Much of this site is helix, with greasy leucines and aromatic rings set among charged and polar side chains. A binder has to cover the oily patches without burying a charge that has no partner. The target is a response regulator transcription factor from Streptosporangiaceae, possibly just one domain of it, and the binder is a nanobody. Every structure and binding outcome here comes from a computer prediction, with nothing measured.

Target sequence: MASSIAVSDRDLNILTLLAAGFSTELIARHLYVSKPTAAEHCGRLFARFGCKNRTELVAYAYAHGLLETGVWPPHAARQAQQRTWAETLP

Starting nanobody: QVQLVEYGGGSVQAGGYLRLSCVASGSISSFLFMGWYRQAPGKERELVASILSRGQTIYADSVKGRFTISRDNAKNTVYLQMNSLKPEDTAVYYCAAFDIRRGTEPYWGQGTQVTVSS

The predicted pose of the binder on its target:
């Protein structure tokens, strides 16, 4: 199954961290950005995919093949990683 | 509980290469994500590269295509191969580790200096 959804590496990495249970604060520390900046990244993902919270977003990511099923800790799906995408979607 | 020691820093000319390593010891688990950060004089610390326990990588835009992070789980070691080095890569490079199950502050190494002369 090929994903029809194009995501940037940054988005895919944020999705993986969210699925791993990182709080917004821990995502910010991991990426070394401010907490508001990390929240903004997460919020843009919610809006883009029409998800109202991280639970829906993580479920969406698994349902659409963005995250690899059957592995722990969470990991981006190989097909999603194979997409070469310019830094961010416009 | 986790101790991190960086190796491999030094001075090179622009266009050169260096390989950093970070050895982790102590309470290591499969839930430990590791990465490299750097801080240049007068600038804020920034993410360089991170590697998750199963090999997914994250890179800062400024190093994509030039730097490669990798990990050897048997040795609890994370590497940063730095190619095509530029003077703006000059910084102290820090290894960090994040225990995703505990949600605690990251563990930091002491840092290693990388200097790239033009």
């Amino acid at each position: 199954m090929a994903s029809s959804i194009a995501v940037s590496d940054r988005d895919l990495n944020i999705l993986t961290l969210l699925a791993a249970g990182f709080s917004t604060e821990l995502i910010a520390r991991h990426l070394y950005v401010s907490k508001p900046t990390a929240a903004e990244h997460c919020g843009r993902l919610f809006a883009r995919f029409g998800c109202k919270n991280r639970t829906e977003l993580v479920a969406y990511a698994y349902a659409h093949g963005l995250l690899e099923t059957g592995v722990w800790p969470p990991h981006a799906a190989r097909q999603a990683q194979q997409r070469t995408w310019a830094e961010t979607l416009p | 509980q986790v101790q991190l020691v960086e190796y491999g820093g030094g001075s090179v000319q622009a266009g050169g290469y260096l390989r950093l390593s970070c050895v982790a010891s102590g309470s290591i688990s499969s839930f430990l994500f590791m990465g490299w950060y750097r801080q240049a004089p007068g600038k804020e610390r920034e993410l360089v590269a991170s590697i998750l326990s199963r090999g997914q990588t994250i890179y800062a835009d400024s190093v994509k295509g030039r730097f490669t992070i990798s990990r050897d789980n048997a040795k609890n070691t994370v590497y940063l191969q730095m190619n095509s080095l530029k003077p703006e890569d000059t910084a102290v490079y820090y290894c960090a580790a994040f225990d995703i199950r505990r949600g605690t502050e990251p563990y930091w190494g002491q840092g290693t200096q990388v200097t790239v002369s033009s």

Numbering runs straight along each chain, without an antibody scheme. Replacements are always in the nanobody, and each variant is compared with the baseline, the best design up to that point.

What is the predicted outcome of F33M/R54L? The binder's Phe33, in CDR1, rests against the target's Leu17, Phe22 and His30, while Arg54 in CDR2 lies against the target's Pro73 and His75.

Result: A reduction in binding. The variant has no reliable docked position. Losing either the flat ring or arginine's long reach could be responsible.

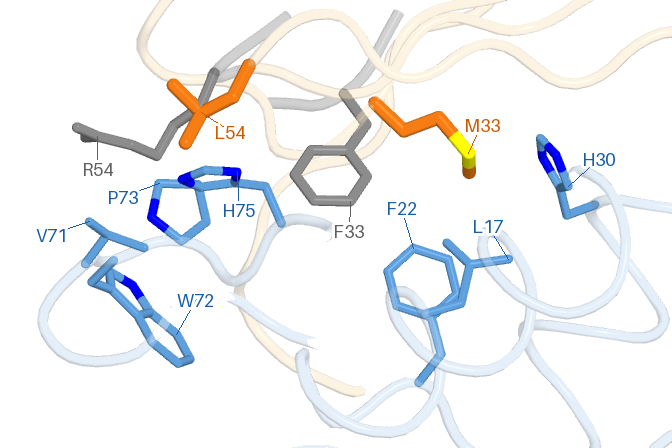
F33M/R54L near the target's Leu17, Phe22, His30 and Pro73, with old side chains gray, new ones orange and target residues blue. Each close-up shows one of several predicted models, with close polar atoms joined by dashes; only those that persist from model to model count as bonds in the text.

Does L52P/I58T help or hurt? In CDR2, Leu52 grazes the target's Thr16, Leu17 and His30, and Ile58 leans on its Asn13.

Result: It hurts predicted binding, and the model cannot place the binder confidently. Proline may distort the loop, and threonine offers less hydrophobic surface.

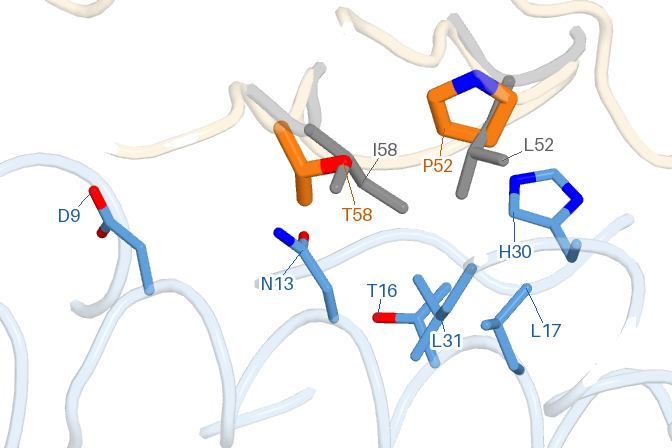
L52P/I58T overlaid on the baseline pose near the target's Asn13, Leu17 and His30.

Is I100E worse at binding than the baseline? Ile100, in CDR3, sits against the target's Phe22.

Result: No, it is predicted to be far better, and becomes the baseline. Glu100 makes no lasting contact, but the binder shifts. Its Leu32 now meets the target's Leu26, Leu52 meets Phe22, and Arg54 meets Trp72. Glutamate's preference for water may let the binder settle into a better fit elsewhere.

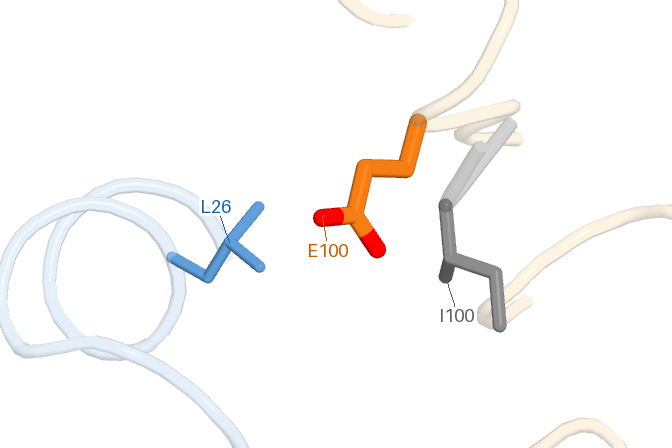
I100E near the target's Leu26, with the old binder overlaid on the new pose.

True or false: Q56G/G103S makes a weaker binder. Gln56 in CDR2 touches the target's Pro73, while Gly103 in CDR3 has no regular partner.

Result: True, predicted binding becomes much weaker. Gly56 only brushes Pro73, Ser103 finds no partner, and the binder's Tyr37 and Ile58 stop packing against the target's His30. Either the lost side chain or altered loop flexibility might explain it.

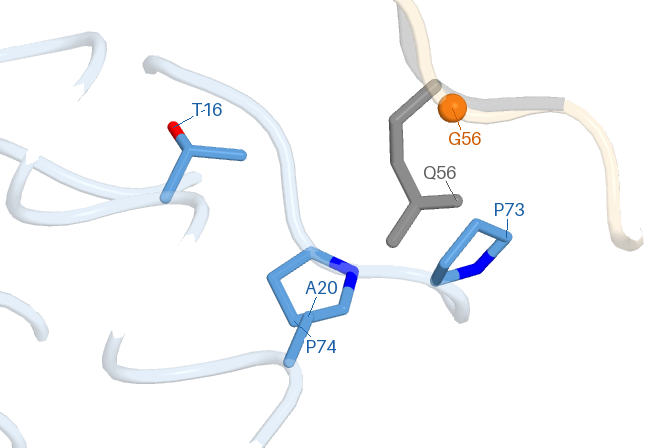
Q56G beside the target's Thr16, Ala20, Pro73 and Pro74.

How does L52F/R54K look for binding? Leu52 now nestles against the target's Leu17 and Phe22, and Arg54 against its Trp72 and Pro73.

Result: Poor; predicted binding deteriorates sharply, with no dependable pose. Phenylalanine may crowd the patch, and lysine keeps the charge but lacks arginine's flat tip, which suits packing on rings.

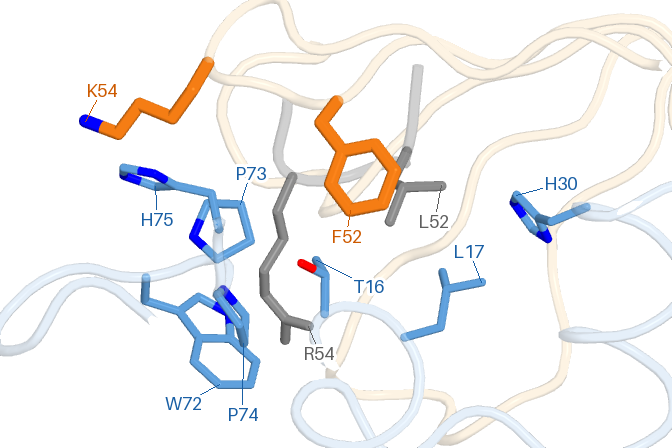
L52F/R54K near the target's Leu17, His30, Trp72 and Pro73.

Does binding survive F33Y/I58A intact? Phe33 contacts the target's Phe22 and His30, while Ile58 spans its Asn13, Thr16, Leu17 and His30.

Result: No, it weakens greatly in the model, and the docking becomes uncertain. Tyrosine's hydroxyl may not fit between the rings, or alanine may leave a hollow.

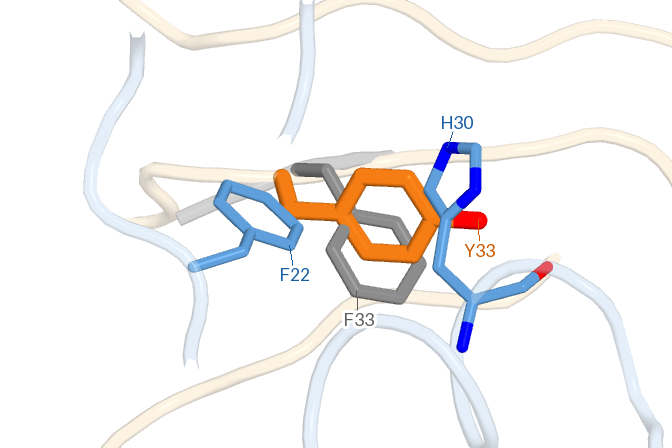
F33Y overlaid on the baseline pose beside the target's Phe22 and His30.

What is the outcome of F33R/E105D? Alongside Phe33's contacts with the target's Phe22 and His30, Glu105 in CDR3 forms a salt bridge with the target's Arg29.

Result: A large reduction in predicted binding, with no convincing complex. Arginine brings charge to an aromatic patch, and the shorter aspartate may struggle to reach Arg29. Either could do the damage.

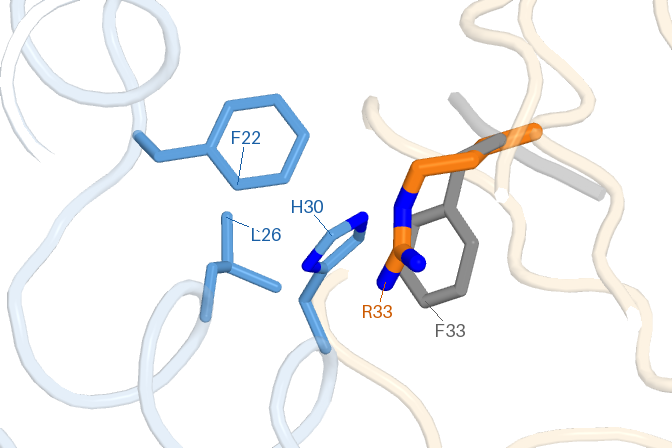
F33R overlaid on the baseline pose near the target's Phe22, Leu26 and His30.

Does I58T alone help or hurt? Ile58 covers the target's Asn13, Thr16, Leu17 and His30.

Result: It hurts predicted binding badly. Thr58 touches Asn13 and hydrogen-bonds to it, but gives up the rest of the patch. The new bond apparently cannot repay the lost hydrophobic packing.

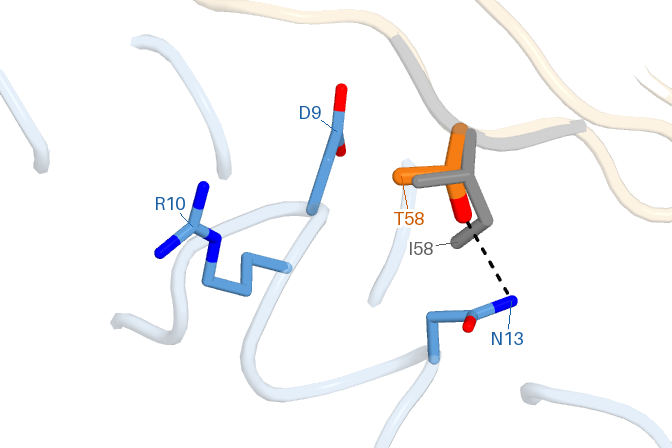
I58T near the target's Asp9, Arg10 and Asn13, with the old binder overlaid on the new pose.

Is L32S/Q56V worse than the baseline? Leu32 in CDR1 lies on the target's Phe22 and Leu26, and Gln56 on its Pro73.

Result: Yes, it is predicted to be far worse, and no trustworthy pose emerges. Small, polar serine is probably a poor cover for greasy residues, though valine's shorter reach may also matter.

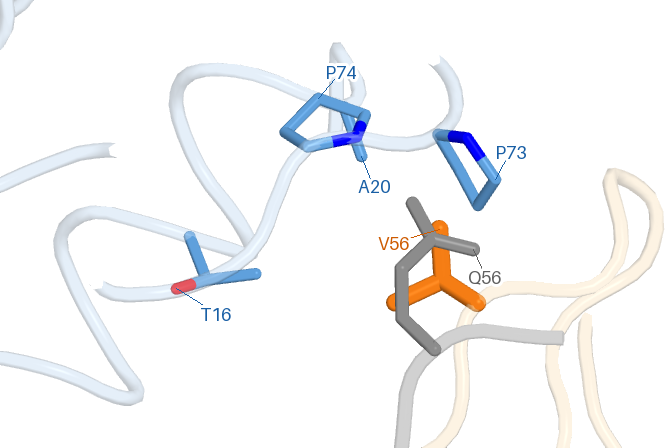
Q56V near the target's Thr16, Ala20, Pro73 and Pro74.

True or false: F98W makes a weaker binder. Phe98, in CDR3, presses on the target's Leu26.

Result: True, modelled binding becomes much weaker. Trp98 touches both Leu26 and Arg29, but the binder's Leu52 loses the target's Leu17, and Arg54 loses Trp72. The larger ring seems to gain locally while unseating CDR2.

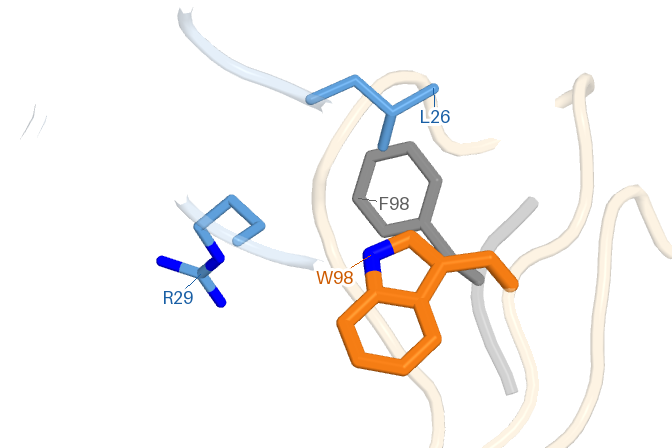
F98W beside the target's Leu26 and Arg29.

How does E100I/T104S look? Glu100 has no stable target contact, while Thr104 in CDR3 hydrogen-bonds through its backbone to the target's Arg29.

Result: Poor; predicted binding falls steeply and the placement is unreliable. Serine can offer the same backbone bond, so suspicion falls on undoing the earlier gain at position 100.

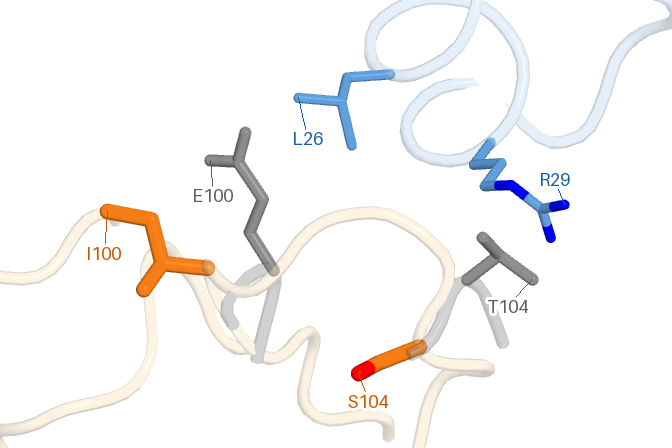
E100I/T104S overlaid on the baseline pose near the target's Leu26 and Arg29.

Does binding survive S53Q/T57L intact? Neither Ser53 nor Thr57, both in CDR2, consistently touches the target.

Result: Yes, and it is predicted to improve, so this variant becomes the baseline. Neither new side chain holds a contact, though the binder's Gln56 now reaches the target's Thr16. The loop may be subtly reshaped, but the contacts do not show which replacement matters.

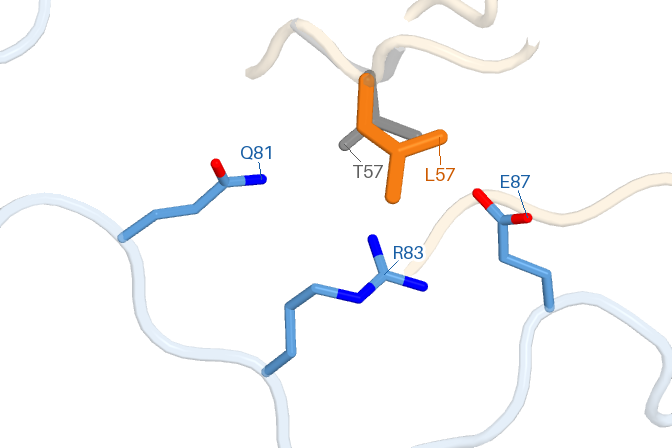
T57L near the target's Gln81, Arg83 and Glu87, with the old binder overlaid on the new pose.

What is the outcome of T104S alone? Thr104 holds the target's Arg29 through its backbone.

Result: No meaningful shift in predicted binding, and the baseline stands. Ser104 keeps the bond, so threonine's methyl looks dispensable. This strengthens the case against Ile100 in the earlier pair.

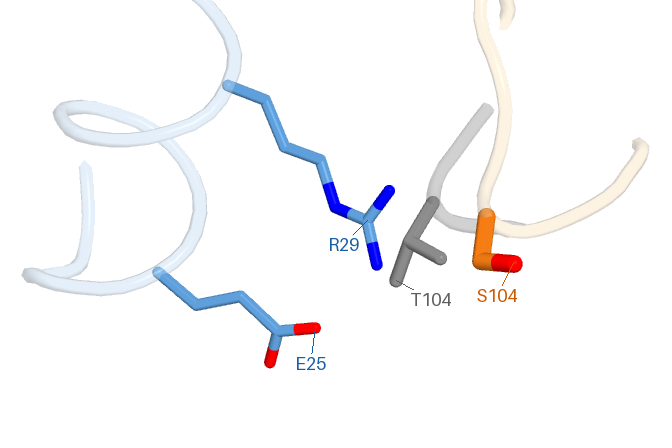
T104S beside the target's Glu25 and Arg29.

Does Q53R help or hurt? The binder's Gln53 has no steady partner on the target.

Result: Neither, in the model, so Gln53 stays. Arg53 also finds no partner, which probably explains why the added charge is tolerated.

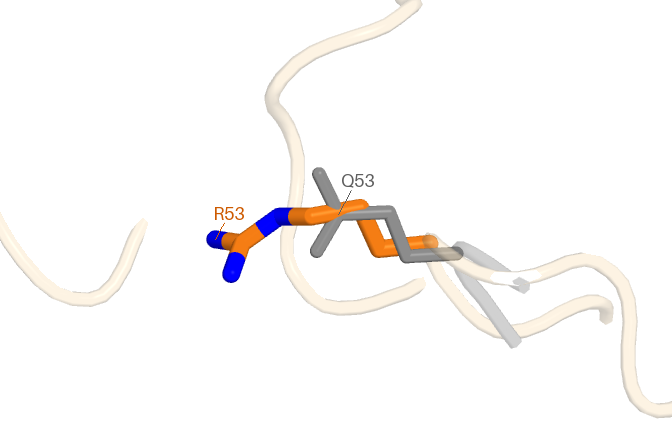
Q53R, with no target residue close enough to draw.

Is L52E/I58V worse than the baseline? Leu52 contacts the target's Leu17 and Phe22, and Ile58 its Asn13, Thr16, Leu17 and His30.

Result: Yes, far worse by prediction, with no settled pose. Glutamate puts a charge against a hydrophobic surface while valine trims the neighboring packing, and their effects cannot be separated.

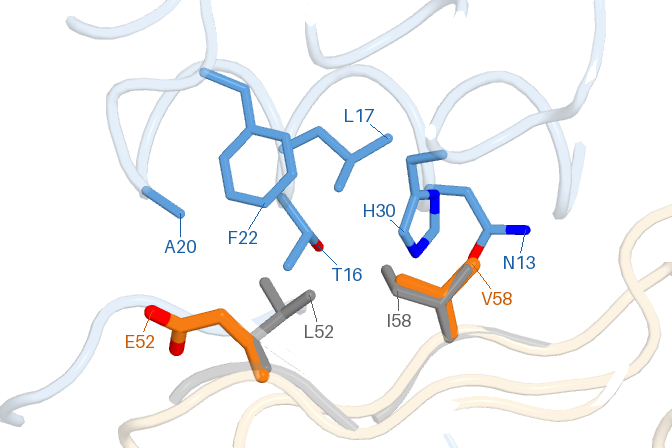
L52E/I58V overlaid on the baseline pose near the target's Asn13, Leu17, Phe22 and His30.

True or false: T104R/E105W makes a weaker binder. Both old residues grip the target's Arg29, Thr104 by its backbone and Glu105 by its charge.

Result: True, binding is expected to be much weaker, and the model finds no clear fit. The pair removes Arg29's acidic partner and adds a positive charge nearby, a likely electrostatic mismatch.

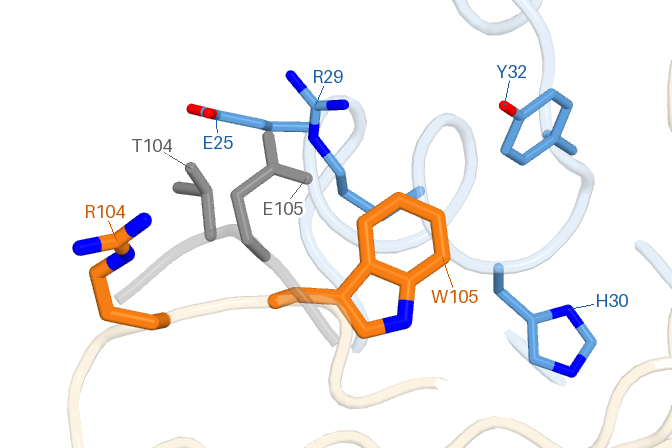
T104R/E105W overlaid on the baseline pose near the target's Glu25, Arg29 and Tyr32.

How does Y59I/F98W look? The backbone of Tyr59 in CDR2 hydrogen-bonds to the target's Asn13, and Phe98 rests on its Leu26.

Result: Poor; predicted binding deteriorates markedly. Ile59 keeps the backbone bond, but the binder shifts and Trp98 lies on Arg29 instead of Leu26. The binder's Leu32 also loses Leu26, and Thr104 loses its bond to Arg29. Tryptophan is the likelier cause, having been harmful alone.

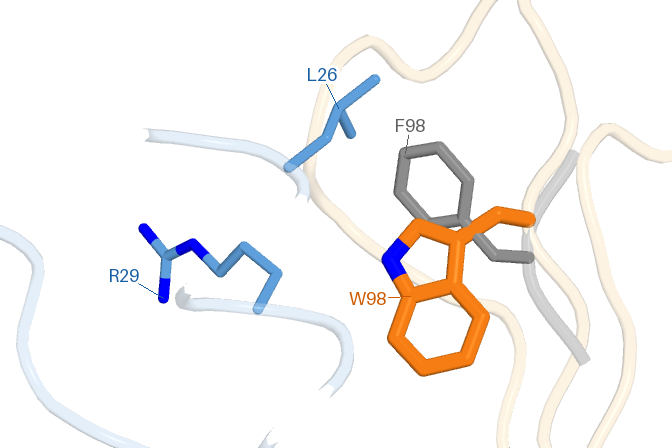
F98W near the target's Leu26 and Arg29.

Does binding survive I58Y intact? Ile58 fits against the target's Asn13, Thr16, Leu17 and His30.

Result: No, it weakens greatly in the prediction. Tyr58 keeps Asn13 and His30 but loses Thr16 and Leu17, and the pose moves, breaking the binder's backbone bond from Tyr59 to Asn13. With threonine also faring badly, this spot seems to need both isoleucine's size and its greasiness.

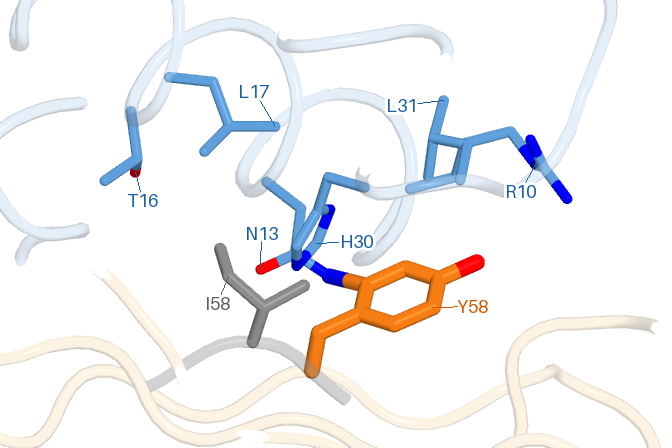
I58Y near the target's Asn13, Thr16, Leu17 and His30.

What is the outcome of R54I? Arg54 lies along the target's Trp72 and Pro73.

Result: A large reduction in predicted binding. Ile54 keeps both partners and adds the target's Ala20, while the binder's Gln56 picks up His75. These contacts do not explain the loss, though arginine's charge or flat tip may matter.

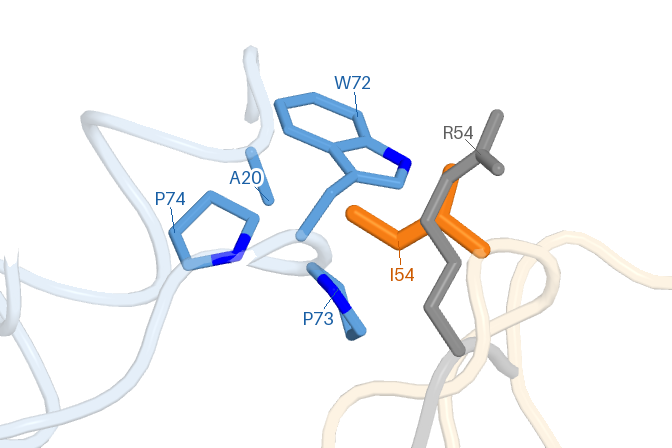
R54I beside the target's Ala20, Trp72, Pro73 and Pro74.

The best design overall carries S53Q/T57L/I100E. It is predicted to bind far better than the starting nanobody, with a confidently modelled interface.

Final nanobody: QVQLVEYGGGSVQAGGYLRLSCVASGSISSFLFMGWYRQAPGKERELVASILQRGQLIYADSVKGRFTISRDNAKNTVYLQMNSLKPEDTAVYYCAAFDERRGTEPYWGQGTQVTVSS

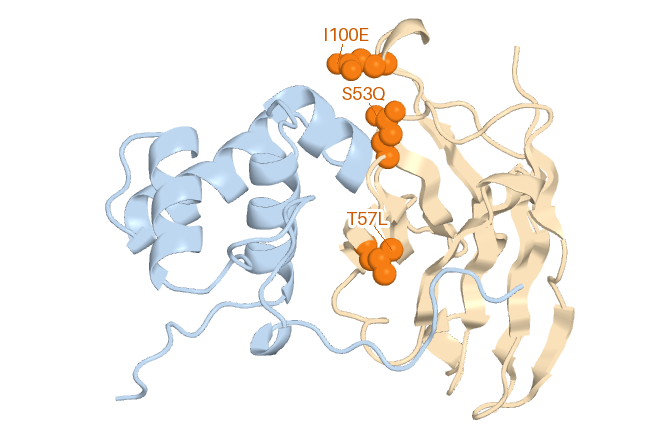
The final complex, with the target pale blue, the binder pale orange and side chains that differ from the start as orange spheres.

The predictions favor hydrophobic binder residues over the target's Leu17, Phe22, Leu26 and His30, supplied by Leu32, Phe33, Leu52, Ile58 and Phe98. The evidence is most direct for isoleucine at 58 and phenylalanine at 98, since the others were changed only in pairs. The binder's framework extends the interface, with Tyr37 and Ser50 hydrogen-bonding to the target's His30, Leu47 covering Leu31, and Tyr37, Arg45 and Trp108 meeting Tyr32.

Around that core, the modelled interface favors arginine at 54 against the target's Trp72 and Pro73, with Gln56 alongside. The target's Arg29 takes an acidic partner in Glu105 and a backbone bond from either threonine or serine at 104. Its Asn13 bonds to the backbone of the binder's Tyr59, and its Asp9 pairs with Lys64, despite the binder's like-charged Asp61 nearby.

The predictions also favor glutamate over isoleucine at 100, and the Gln53/Leu57 pair, although none of these holds a steady contact. They argue against bulkier rings at 58 or 98, small or charged residues on the hydrophobic patch, and adding local contacts at the expense of the overall fit.